Recognition of an SMI1/KNR4 family protein by a helical minibinder

The target, an SMI1/KNR4 family protein from Actinomycetes: MYINNNSILGGPVMVADVAEVLESFREFEEPRDGLGDNPFKLGCSLSAPASVAEVDACWTGGVPDELRLLWSTSRNSRLFEDVDYGQWGLVLLSPEDAVTRTAEFRSARPDDAAPGDIVIGEFLGDLELLVVAEDGTGVLVVLPLDVRGDWYRAAPTLAAFLLRYRESLGDKYWESGVSPA

The starting design, a minibinder of 68 residues: DKREEAKERYKEFKEEGKEELEEALEEYKEEMGDELTDEDELEFIKGYLHEQSQSYQAFLKELLEELR

The site consists mostly of target loops. From the binder's first helix, R3, K7 and Y10 gather around target L145, and K7 forms salt bridges with target D146 and D150. On the second helix, K46 pairs with target D33 and joins L49 against target P39 and F40. Further along, H50, S53 and Q57 face target Y85, Q87, G125 and D126, while L60, K61 and L64 cover a nonpolar patch of target L127, P144 and L145.

All structures and binding outcomes here are computed, and none has been tested by experiment. Each step mutates the binder, beginning from the best design so far.

Step 1. The K7F, L49E, L60F, K61N variant's predicted affinity sinks far below that of the starting design. No reliable pose emerges, so any explanation is an inference. K7F gives up the charge that pairs with target D146 and D150, and L49E brings a carboxylate to the nonpolar rings of target P39 and F40.

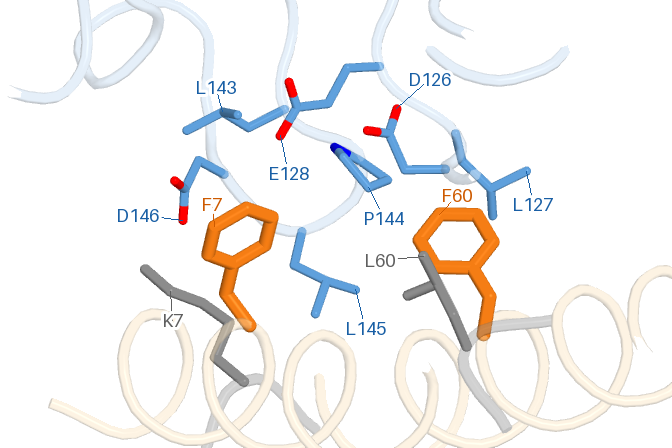
L60F and K7F near target L127, P144, L145 and D146, with old side chains in gray, new ones in orange and target residues in blue. Each close-up shows one of several predicted models, with close polar atoms joined by dashes; only those that persist from model to model count as bonds in the text.

Step 2. Combining K7I, K46Y, L60N and L64I yields a binder expected to grip the target far less firmly than the starting design. Its placement is uncertain. Both lysines that formed salt bridges are gone, and polar asparagine probably substitutes poorly for leucine against target L127, P144 and L145.

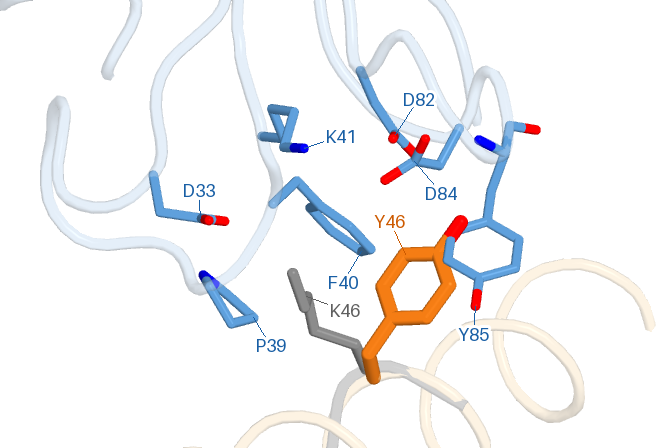
K46Y laid onto the earlier pose, near target D33, P39, F40 and Y85.

Step 3. For A6W, Y10V, K46S and L60F, the computed verdict is a large loss against the starting design. The complex cannot be modeled with confidence. Serine lacks the charge and length with which binder K46 engages target D33, P39 and F40, and valine offers target L145 less surface than tyrosine. Either change could contribute.

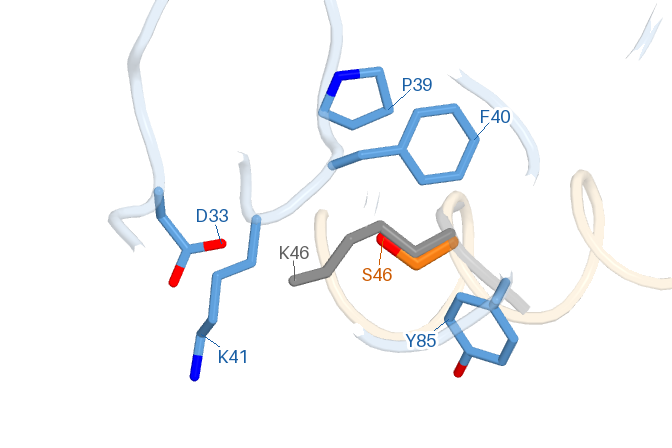
K46S laid onto the earlier pose, beside target D33, P39 and F40.

Step 4. Y10F with S53K, versus the starting design: stronger predicted binding. Binder F10 rests on target L145 as tyrosine did, suggesting that the hydroxyl is dispensable. Binder K53 still lies against target Q87 but loses serine's hydrogen bonds to that residue and to the target G125 backbone. These contacts do not explain the gain. Both mutations are carried forward.

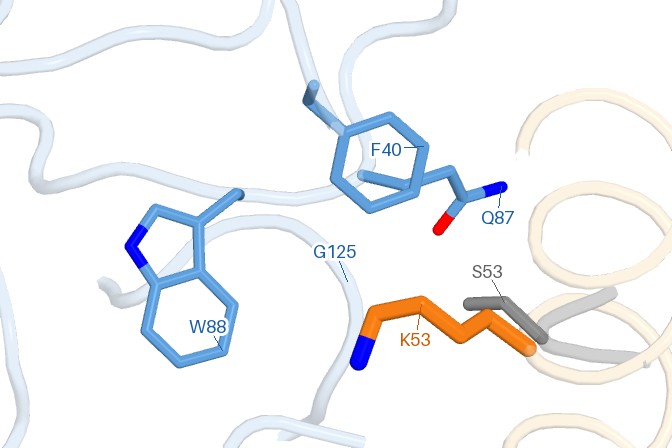
S53K beside target F40, Q87, W88 and G125.

Step 5. After F10I, I45A and Y56F, modeled binding is greatly reduced from the step 4 design, and no dependable pose is found. Beforehand, binder F10 lies on target L145, binder I45 only grazes target P39, and binder Y56 has no lasting target contact. Losing the ring at position 10 may matter, as may altered packing within the binder.

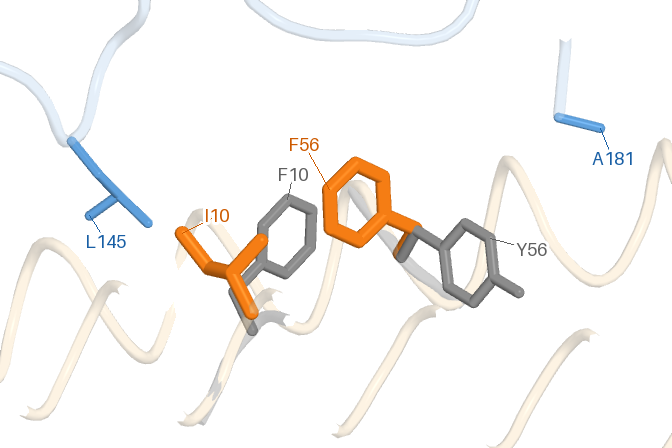
F10I and Y56F laid onto the earlier pose, with target L145 and A181.

Step 6. The L21F, E35S, D40E variant is predicted to be severely impaired relative to the step 4 design. None of the original residues touches the target consistently. The new F21 meets target Y85, but the binder sits in a different pose, so this contact is no simple addition to the existing interface.

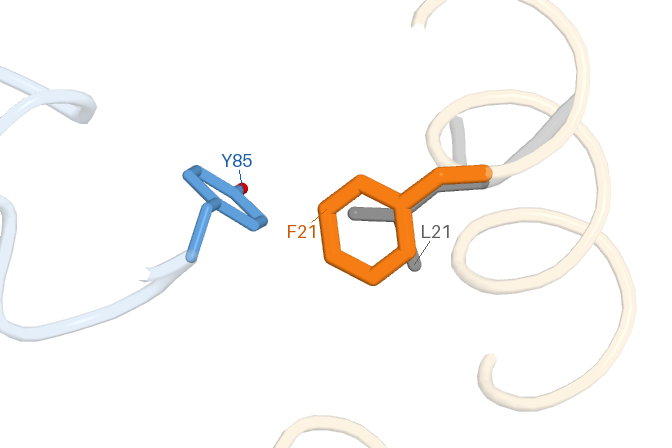
L21F beside target Y85, with the old binder laid onto the new pose.

Step 7. The R3K, L64Y variant's expected affinity falls far below that of the step 4 design. Its pose is unresolved. Lysine may not reproduce the hydrogen bond from binder R3 to the target L145 backbone, and tyrosine may be too bulky where binder L64 meets target P144 and L145.

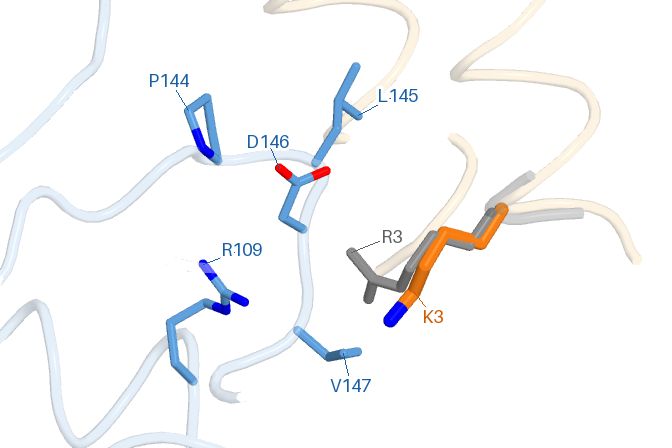
R3K laid onto the earlier pose, near target R109, L145 and V147.

Step 8. Together, K46Y, K53N, L60F and K61R yield a binder predicted to hold the target far less firmly than the step 4 design. Without a trustworthy pose, plausible causes include losing the salt bridge to target D33 and crowding the patch around target P144. Every variant containing L60F fares badly, but none isolates it.

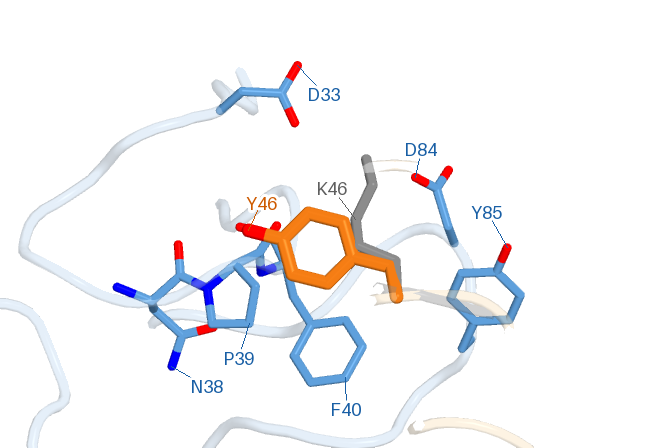
K46Y laid onto the earlier pose, near target D33, N38, P39 and F40.

Step 9. For E5D, E8R and K53F, the computed verdict is a gain over the step 4 design. Binder F53 keeps the contact with target Q87 and also reaches target F40, a suitable partner for an aromatic ring. Binder positions 5 and 8 make no persistent target contact, although the charge reversal could favor this acidic target from a distance. Binder E4 now approaches the like charge of target D150. All three mutations are retained.

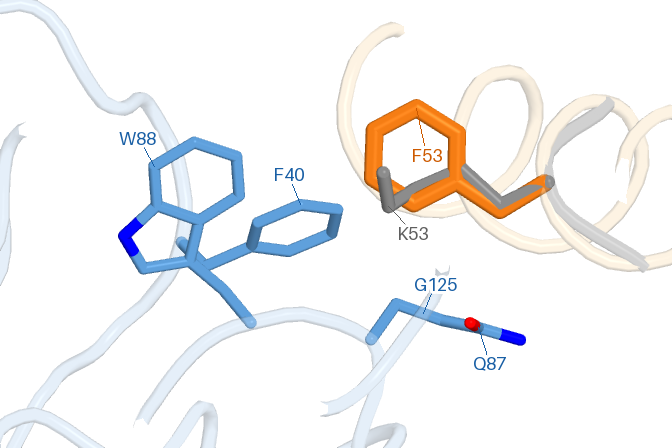
K53F beside target F40, Q87 and W88.

Step 10. L42W with K46E, versus the step 9 design: weaker predicted binding. Binder W42 keeps target P39 and trades target D33 for G34 and N38. Binder E46 touches target F40 and Y85, but loses the salt bridge to target D33 and lies near target D82 and D84. Repulsion between carboxylates is a likely cost.

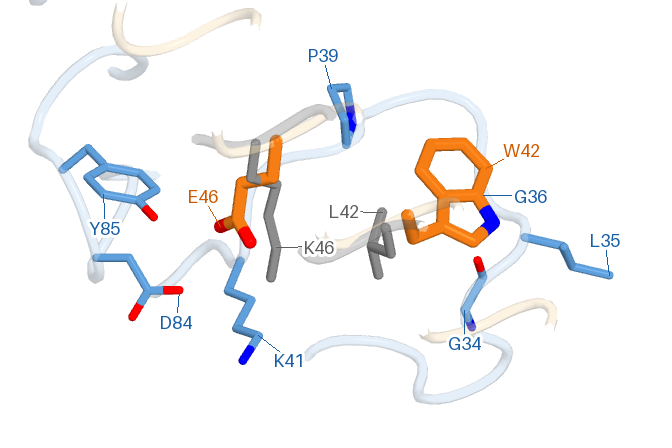
K46E and L42W among target G34, P39, D84 and Y85.

Step 11. After R8E and Q57E, modeled binding is sharply reduced from the step 9 design. Binder Q57 hydrogen-bonds to target Q87 and the G125 backbone and lies against target D126, whereas E57 only brushes target G125 and L127. Binder K46 also loses target F40, and binder H50 its packing on target Q87. A carboxylate cannot donate hydrogen bonds as an amide does, which may explain the loss, though the charge reversal at position 8, outside the interface, could contribute.

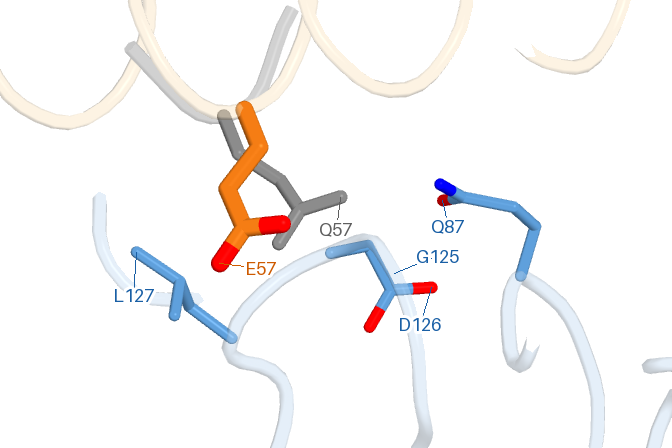
Q57E beside target Q87, G125, D126 and L127.

Step 12. The E26A, K46R, F53K, K61R variant is predicted to be improved in binding over the step 9 design. Binder R46 preserves the contacts with target D33, P39 and F40, adds a hydrogen bond to the target P39 backbone and reaches target K41. Its broad guanidinium group can serve several partners at once, a plausible source of the gain. Binder R61 stays on target L127, binder K53 gives up target F40, and binder A26 remains outside the interface. Binder E4 also no longer lies near target D150, so the credit cannot be assigned. All four mutations are kept.

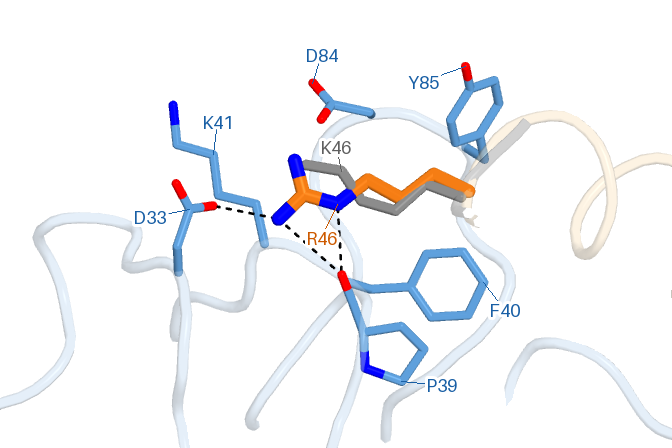
K46R beside target D33, P39, F40 and K41.

Step 13. The R3F, L42Q, L64K variant's predicted affinity drops far below that of the step 12 design. No convincing pose results. Phenylalanine cannot make arginine's side-chain hydrogen bonds, and polar residues replace leucines that covered target P39, P144 and L145, probably weakening both ends of the interface.

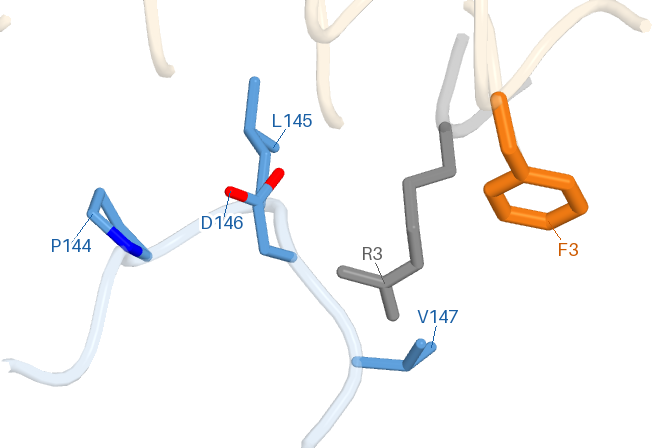
R3F near target P144, L145, D146 and V147.

Step 14. Introducing R3L, A6D and R61K yields a binder expected to grip less firmly than the step 12 design. Binder L3 still touches target L145 but loses the backbone hydrogen bond and the contact with target V147, a possible cause. Binder D6 and K61 keep their predecessors' contacts. Target D126 gains a salt bridge with binder K53 but loses its packing with binder Q57.

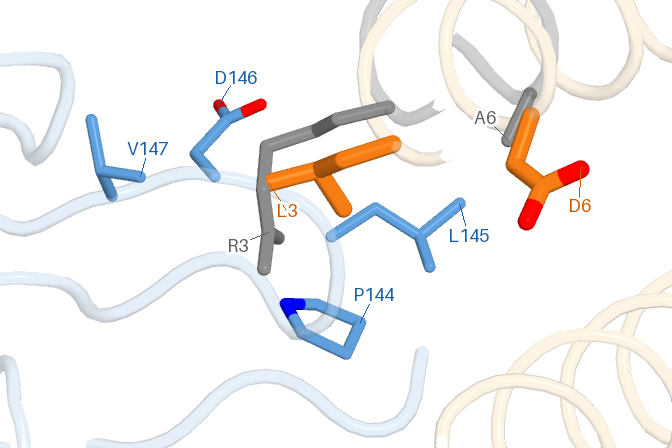
R3L and A6D near target L145, D146 and V147.

Step 15. For R3S and L60I, the computed verdict is roughly neutral against the step 12 design. Binder S3 makes no lasting contact, and binder I60 keeps target P144 while losing target L127 and L145. The pose changes, and these sparser contacts do not explain the level outcome. Neither mutation is adopted.

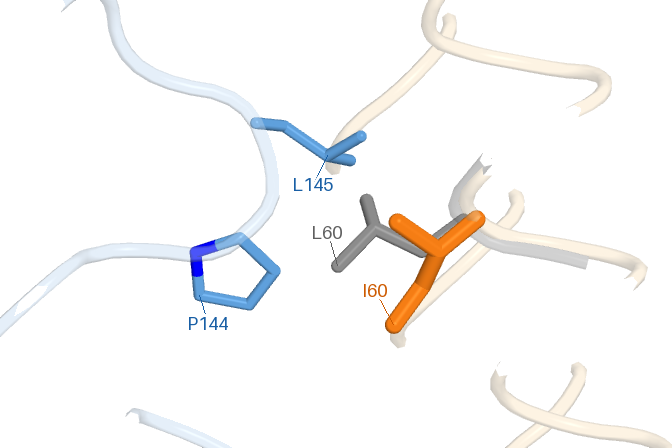
L60I beside target P144 and L145, with the old binder laid onto the new pose.

The best design overall comes from step 12 and carries E5D, E8R, Y10F, E26A, K46R, S53K and K61R. Its interface is confidently modeled, and it is predicted to bind far better than the starting design.

Its sequence: DKREDAKRRFKEFKEEGKEELEEALAEYKEEMGDELTDEDELEFIRGYLHEQKQSYQAFLRELLEELR

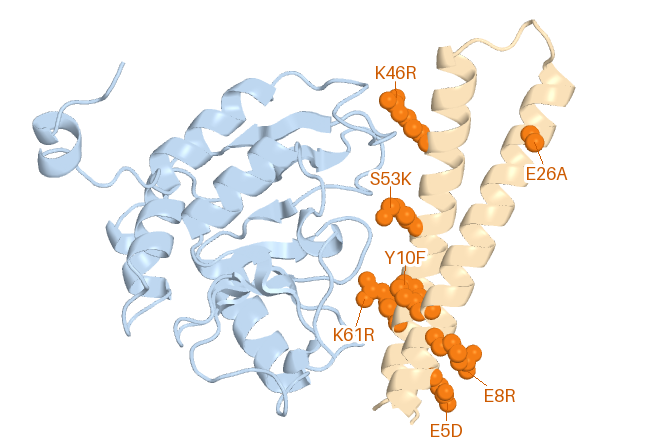
The final complex, with the target in pale blue, the binder in pale orange and side chains that differ from the start as orange spheres.

The predictions favor a long, positive side chain at binder position 46, with arginine in the best design, to engage target D33 and the P39 loop. They favor glutamine at 57 for target Q87 and G125, and lysine at 7 for target D146 and D150. Nonpolar residues carry much of the rest: binder L42 and L49 around target P39, and binder F10, L60, L63 and L64 around target L145. Arginine at binder position 3 suits this pose, although a variant with serine fares similarly in another. Binder position 53 accepts lysine or phenylalanine, and 61 lysine or arginine.

The predictions disfavor acidic residues at binder positions 46, 49 and 57, and aromatic or polar replacements for L60 and L64. Because the mutations all come in groups, each of these preferences remains an inference.